Scientist: The target is a polymer-forming cytoskeletal protein from a Bdellovibrionales bacterium, possibly just one domain of it.

Target: MVREVSFPTLIAEATRLAGDVTFSSTAHVFGVVEGDVLQHALEPLQVGKSGWIHGNIRSQGTVVIEGRVDGDVVSTTRIQLLPTATVRGRLQAPSIQIRAGAIFEGEMQMSAGLARPVLKAAA

Starting minibinder: QRLRALGFASYLEERPNPDGSVTLRFRERRVAADIEATVIGPGRVRIVATDADDPDRVFLYDDAGARLLTRAEYEALQ

Computed backbone of the complex, before any changes:
């Protein structure tokens, strides 16, 4: 059996990207992204302490935030805000961890995937 | 249905949404508890929040309601 080795993507601290970015594997962002980030991978997306995303994040994997995000963060798996994180926007995932020390302003929407449109019927 | 952030001043309000999700709203503040929130079913969540200044104060919200527990009491349920 041959196992392919996937290299993680690193956006270095001195880098500023303007525009939308798509990742297909593990990604670490230490620079600035002015745009939306889309990850089509189950591997993690990490916003490092020096990282700053001005835009929305959508990921299939765990999004680990140590730096700054101004925008919404959506994961189909899990979002973690570490103690150094600063996030302004909405978090949406079936599992969310917020560590003490994080600065968070916005809404945390807990959802288990696609929900039924209307749940007003008596249960 | 309202959650209480007993001893944790990070929560402003909780509201269920029509699609079965639950929204928690935070203001611009340093979060004062370690929070683990997990969907356990449509419109159902489990929230565990541990006071950052007193790890023996554990807030648990689930189908059995809201409870303030010691660390030992919480671990006994695990």
């Amino acid at each position: 059996m041959v196992r392919e080795v996937s290299f993680p993507t690193l956006i270095a601290e001195a880098t500023r990207l303007a525009g939308d970015v798509t990742f297909s594997s593990t990604a670490h962002v230490f620079g600035v992204v002015e745009g939306d980030v889309l990850q089509h991978a189950l591997e993690p997306l990490q916003v490092g302490k020096s990282g700053w995303i001005h835009g929305n994040i959508r990921s299939q994997g765990t999004v680990v935030i140590e730096g700054r995000v101004d925008g919404d963060v959506v994961s189909t798996t899990r979002i973690q805000l570490l103690p150094t994180a600063t996030v302004r926007g909405r978090l949406q995932a079936p599992s969310i961890q917020i560590r003490a020390g994080a600065i968070f302003e916005g809404e945390m929407q807990m959802s288990a995937g696609l929900a039924r449109p209307v749940l007003k019927a008596a249960a | 249905q309202r959650l209480r952030a007993l001893g944790f001043a990070s929560y402003l309000e909780e509201r269920p949404n029509p699609d079965g999700s639950v929204t928690l709203r935070f203001r611009e503040r340093r979060v004062a508890a370690d929070i683990e929130a997990t969907v356990i079913g449509p419109g159902r969540v489990r929230i565990v929040a541990t006071d950052a200044d007193d790890p023996d104060r554990v807030f648990l919200y689930d189908d059995a309601g809201a409870r303030l527990l010691t660390r030992a009491e919480y671990e006994a349920l695990q």

Colleague: All structures and outcomes here are computed predictions, not measurements.

Scientist: If you tried Ile35 to Gly in the binder, what would you anticipate?

Colleague: A large predicted decline. The backbone hydrogen bond to target Ile98 survives, but glycine is flexible and may destabilize this binder strand. The starting design remains the parent.

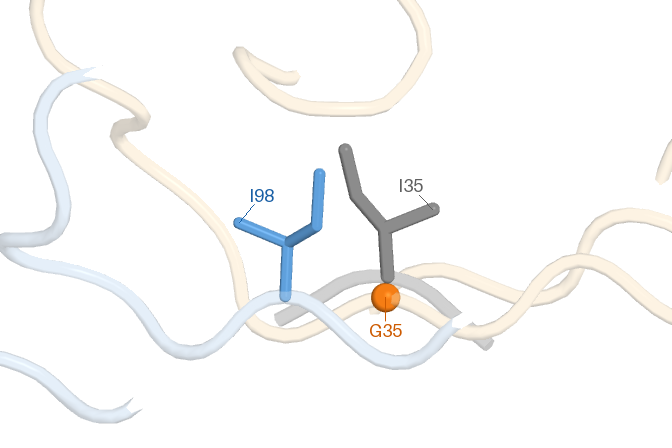
Ile35 to Gly near target Ile98, with the old side chain gray, the new one orange and target residues blue. Dashes in these pictures mark polar contacts in a single prediction; only those that persist from model to model count as bonds in the text.

Scientist: What is the expected outcome of Ala37 to Pro?

Colleague: Probably much weaker binding. Proline lacks an amide hydrogen, and this strand position loses its backbone bond to target Ile96. Binder Val39 also lets go of target Pro94, suggesting that the strand pairing frays.

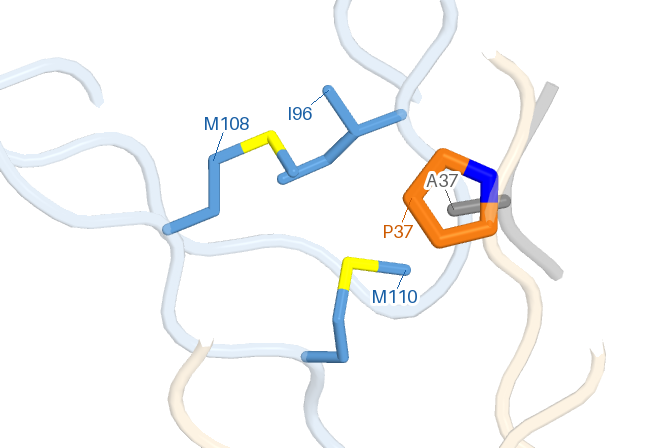
Ala37 to Pro with target Ile96, Met108 and Met110.

Scientist: Which direction does binding move with Thr23 to Tyr?

Colleague: Upward, in the prediction. Threonine rests against target Glu107, whereas tyrosine reaches target Gln109, offering a ring to lean on it and a hydrogen bond. This becomes the parent.

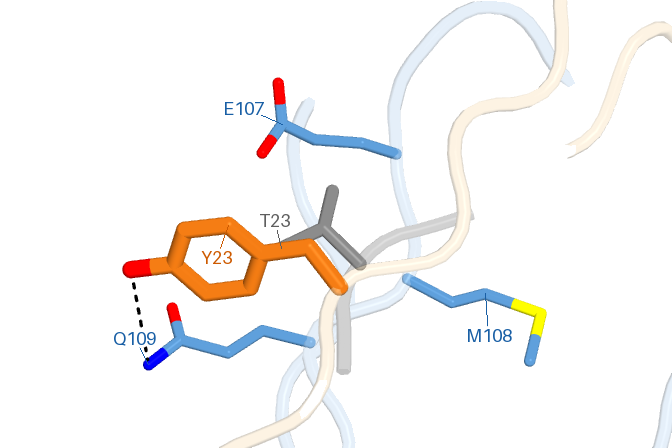
Thr23 to Tyr with target Glu107, Met108 and Gln109.

Scientist: Do Val31 to Pro and Ala66 to Glu push affinity up or down?

Colleague: Far down, as modelled. In its loop, Pro31 keeps valine's backbone bond to target Gly101 but loses the bond to Ala102 and the contact with Ile98. Position 66 has no steady target contact, yet either mutation could be responsible.

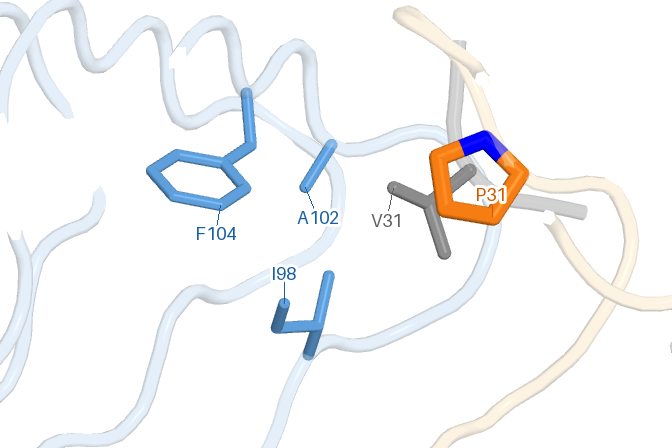
Val31 to Pro with target Ile98, Ala102 and Phe104.

Scientist: Is binding lost with Ser21 to Tyr, Glu28 to Val and Asp34 to Met?

Colleague: Yes, predicted binding falls sharply. Tyr21 adds contact with target Gln109, and position 28 stays peripheral. Uncharged Met34 gives up aspartate's salt bridge to target Arg99 and hydrogen bond to Ala100, a plausible but unisolated cause.

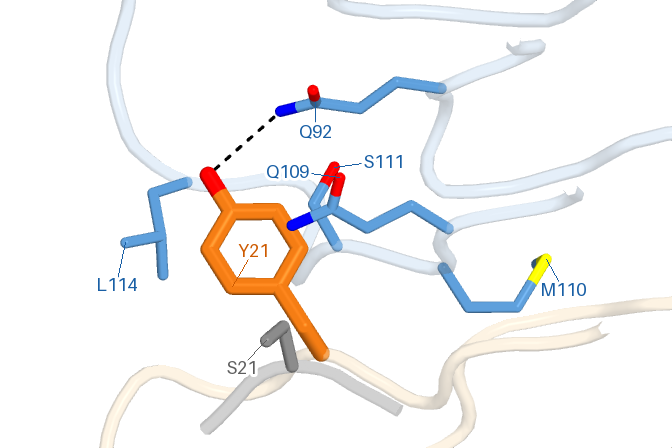
Ser21 to Tyr with target Gln109, Met110 and Ser111.

Scientist: Your verdict on Leu24 to Asn, Glu28 to Lys and Ala37 to Glu: help, hindrance or neither?

Colleague: A major predicted hindrance, with no reliable bound arrangement. In the parent, Leu24 and Ala37 lie against target Met108 and Met110 respectively. Polar replacements may suit that greasy surface poorly, though the mutations can't be separated.

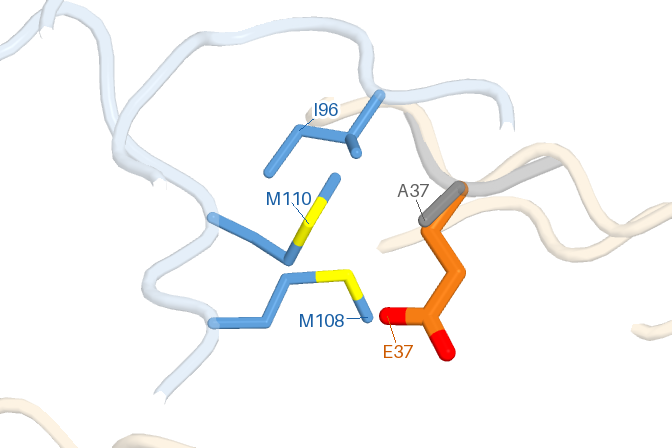
Ala37 to Glu with target Ile96, Met108 and Met110.

Scientist: What would you anticipate from Tyr23 to Thr with Val31 to Pro?

Colleague: A predicted improvement, making this the parent. Thr23 returns to target Glu107, while Pro31 only grazes the target around Gly101, without valine's backbone bonds. Proline is now the sole difference from the start, so it helps in this setting, perhaps by stiffening the loop. Its earlier showing may reflect Glu66 or Tyr23.

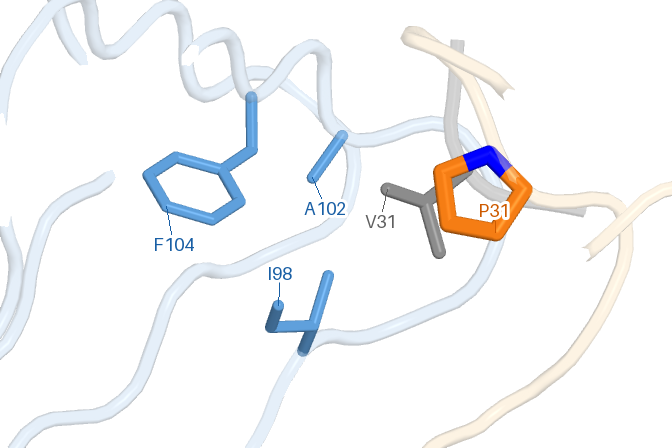
Val31 to Pro with target Ile98, Ala102 and Phe104.

Scientist: What do you expect of Ser21 to Thr, Ile40 to Val and Ala66 to Glu?

Colleague: Probably much weaker binding. Thr21 keeps serine's contacts with target Gln109 and Ser111, and the other positions have no steady ones, so contacts don't explain it. Glu66 recurs here, which is suggestive only.

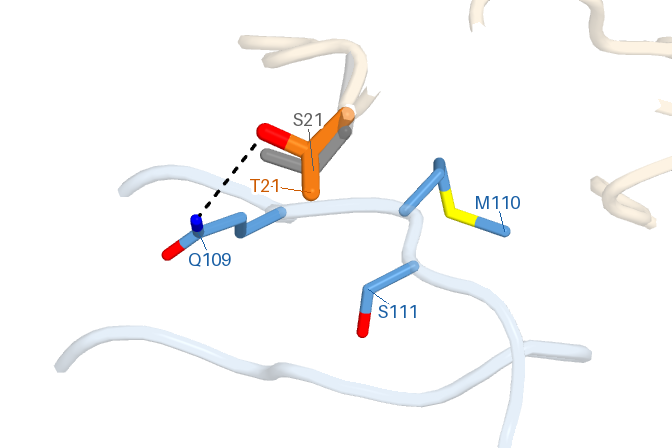
Ser21 to Thr with target Gln109, Met110 and Ser111.

Scientist: Which way does binding move with Arg15 to Asn?

Colleague: Downward, by prediction. Arginine reaches from its strand to form a salt bridge with target Glu107. Short, neutral asparagine makes no lasting contact.

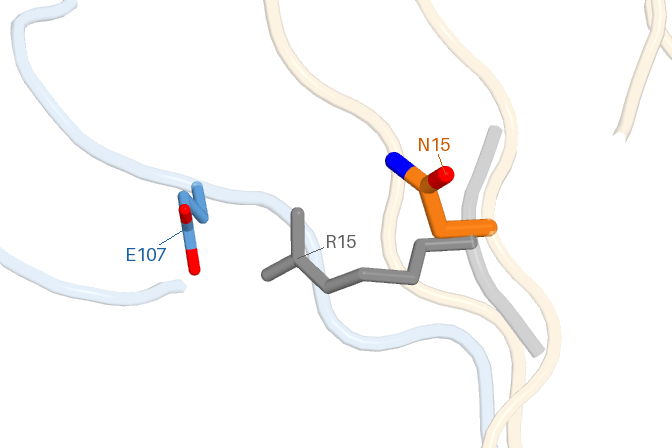
Arg15 to Asn with target Glu107.

Scientist: Do Leu12 to Tyr, Val39 to Tyr and Thr50 to Val raise or lower affinity?

Colleague: They raise predicted affinity, and all carry forward into the parent. Tyr39 keeps valine's backbone bond to target Pro94 and its contacts with Pro94, Met110, Ser111 and Ala112, perhaps covering them more fully. Positions 12 and 50 make no steady target contact, but may share the credit.

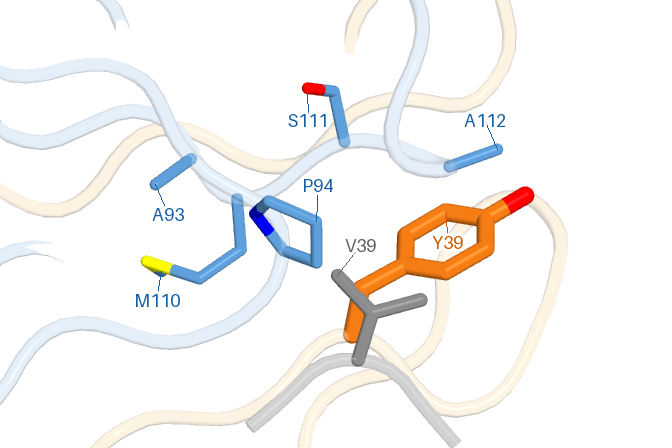
Val39 to Tyr with target Pro94, Met110, Ser111 and Ala112.

Scientist: Is binding lost with Ala52 to Ile?

Colleague: No, it's predicted to hold. The larger loop residue settles against target Ala100, which alanine only brushes, without evident benefit. The parent stays.

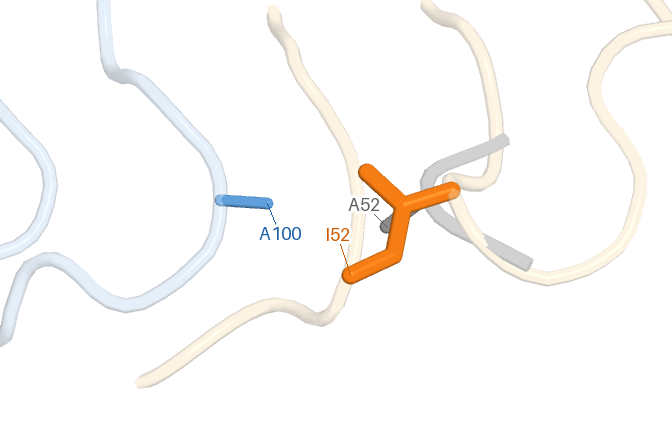
Ala52 to Ile with target Ala100.

Scientist: Are Leu24 to Gly and Phe26 to Leu a help or a hindrance?

Colleague: Neither, really, as computed, so the parent stands. Gly24 keeps the backbone bond to target Met108 but loses leucine's side-chain contacts with Met108 and Met110. Leu26 still touches Met108, and binder Tyr12 now does too, possibly compensating.

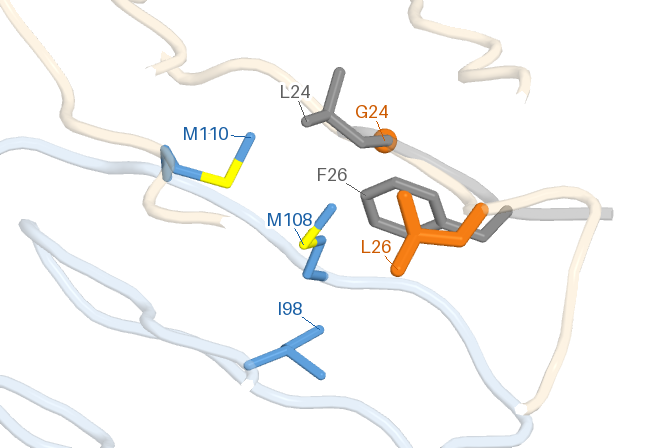
Leu24 to Gly and Phe26 to Leu with target Ile98, Met108 and Met110.

Scientist: What would you anticipate from Val22 to Asn?

Colleague: A steep predicted decline. The backbone bond to target Met110 persists, though binder Ala33 loses its bond to target Ala100. Asparagine favors strands less than valine does, so it may unsettle the binder's sheet.

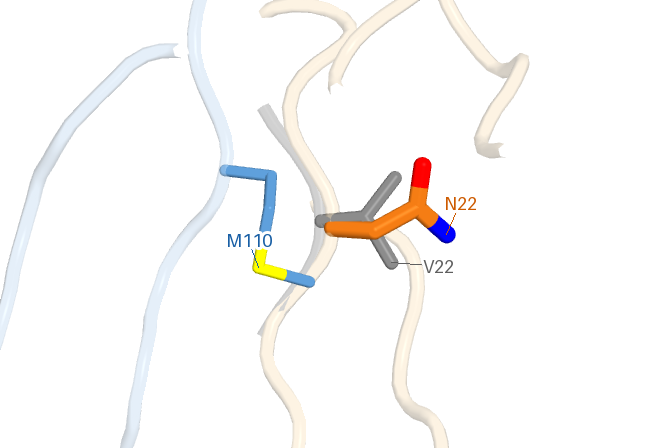
Val22 to Asn with target Met110.

Scientist: What is expected from Asp19 to Ser, Leu24 to Ile and Tyr39 to Arg?

Colleague: Probably diminished binding. Ser19 loses a faint contact with target Gln109, and Ile24 keeps leucine's contacts. Arg39 retains the backbone bond to target Pro94 but no longer nestles against it, which may contribute.

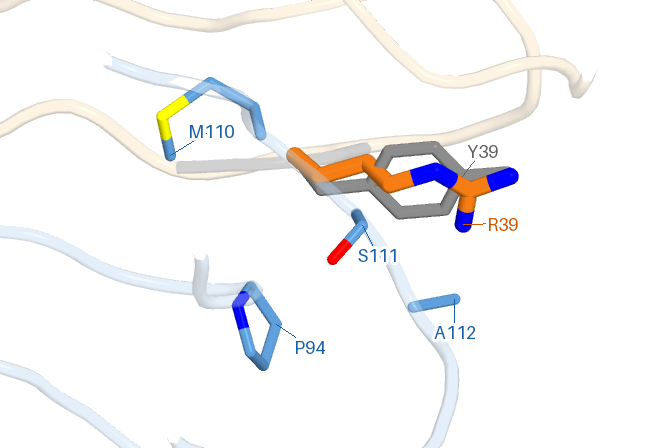
Tyr39 to Arg with target Pro94, Met110, Ser111 and Ala112.

Scientist: Where does binding go with Arg15 to Lys?

Colleague: Nowhere; the prediction stays flat and the parent is kept. Like asparagine, lysine loses the salt bridge to target Glu107, so that loss alone can't explain the earlier decline. Positive charge or length may be what counts.

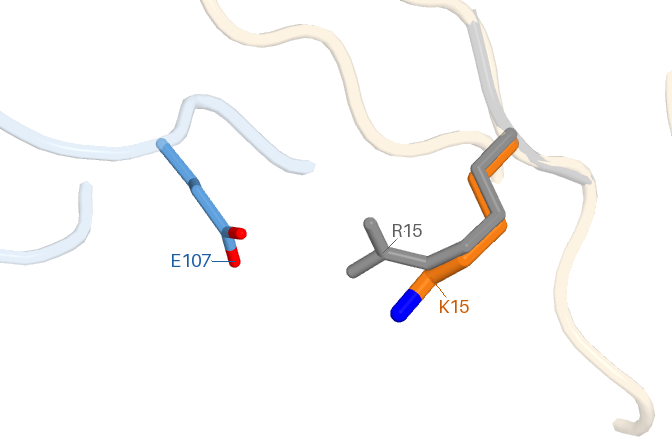
Arg15 to Lys with target Glu107.

Scientist: Do Ser21 to Arg, Ala33 to Arg and Glu36 to Tyr push affinity up or down?

Colleague: Steeply down, in the model. Arg21 brings like charge near target Arg90, and Arg33 loses the backbone bond to target Ala100. Tyr36 forfeits glutamate's salt bridge to target Arg78 and hydrogen bond to Ser95. Any of these could matter.

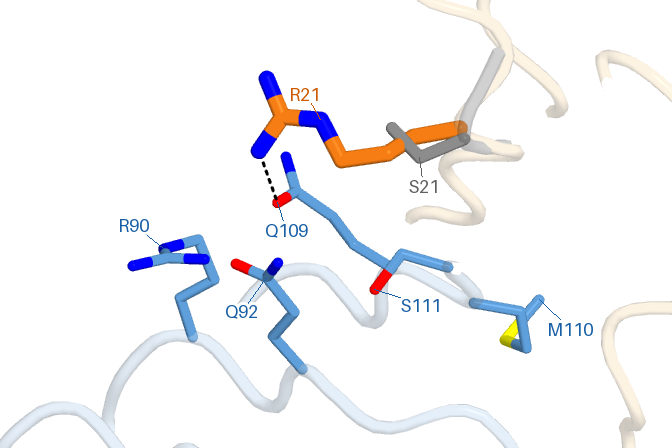
Ser21 to Arg with target Arg90, Gln109 and Ser111.

Scientist: Is binding lost with Tyr39 to Thr?

Colleague: Yes, predicted binding declines. Threonine still meets target Pro94 and Met110 but misses Ser111 and Ala112. This lone mutation suggests that broad hydrophobic coverage matters here.

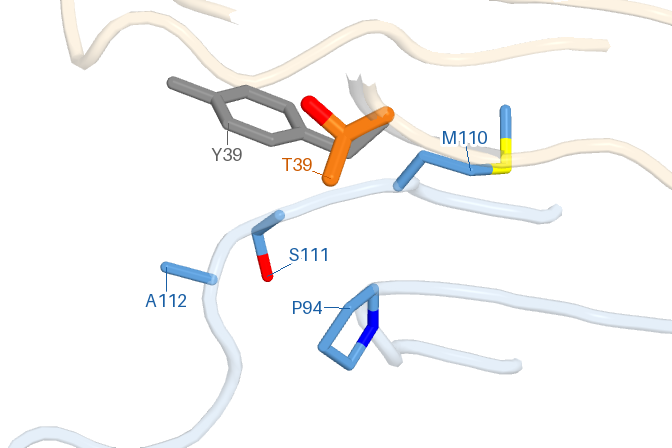
Tyr39 to Thr with target Pro94, Met110, Ser111 and Ala112.

Scientist: And your verdict on Glu28 to Phe?

Colleague: A large predicted hindrance. Both residues merely skim target Phe104 from a binder loop, so contacts offer no explanation.

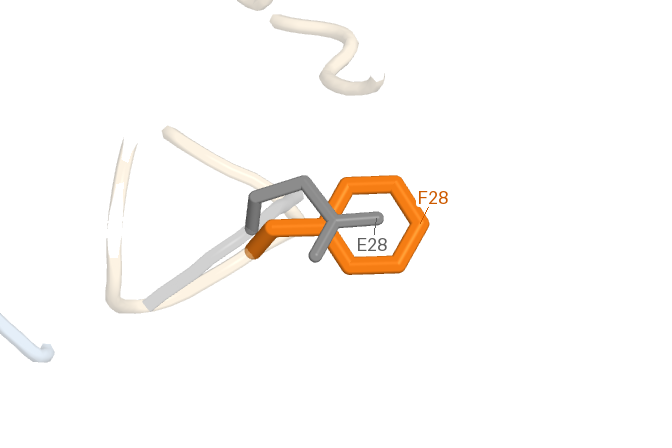
Glu28 to Phe, with no target residue close enough to draw.

Scientist: Which design is best overall?

Colleague: The parent carrying Tyr12, Pro31, Tyr39 and Val50. It has a confidently modelled interface and is predicted to bind far better than the start.

Final design: QRLRALGFASYYEERPNPDGSVTLRFRERRPAADIEATYIGPGRVRIVAVDADDPDRVFLYDDAGARLLTRAEYEALQ

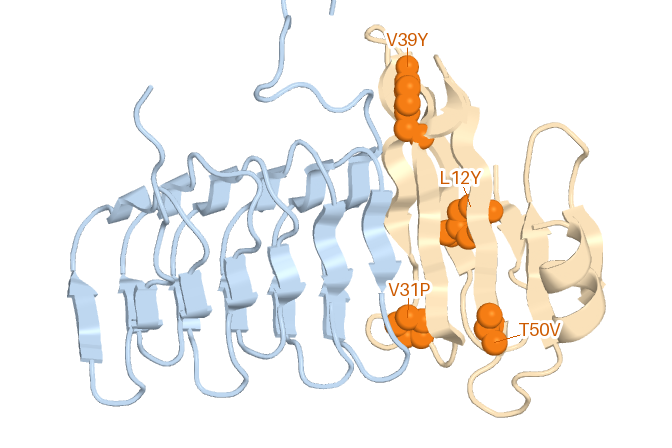
The final complex, with the target pale blue, the binder pale orange and side chains differing from the start as orange spheres.

Scientist: What does this target want from a binder?

Colleague: The predictions favor backbone pairing along its strands: binder Val22 and Leu24 with target Met110 and Met108, and binder Ile35, Ala37 and Tyr39 with target Ile98, Ile96 and Pro94. They favor strand-forming hydrophobic residues at binder positions 22 and 35, tyrosine at 39, proline in the loop at 31 alongside Thr23, and arginine or lysine at 15. Binder Asp34 and Glu36, facing target Arg99 and Arg78, and the small Ser21 look worth keeping, though each changes only alongside other mutations.

The predictions disfavor Asn15, Asn22, Phe28, Gly35, Pro37 and Thr39 in the binder. Less certainly, they argue against Glu66, positive charge near target Arg90, and polar side chains against target Met108 and Met110.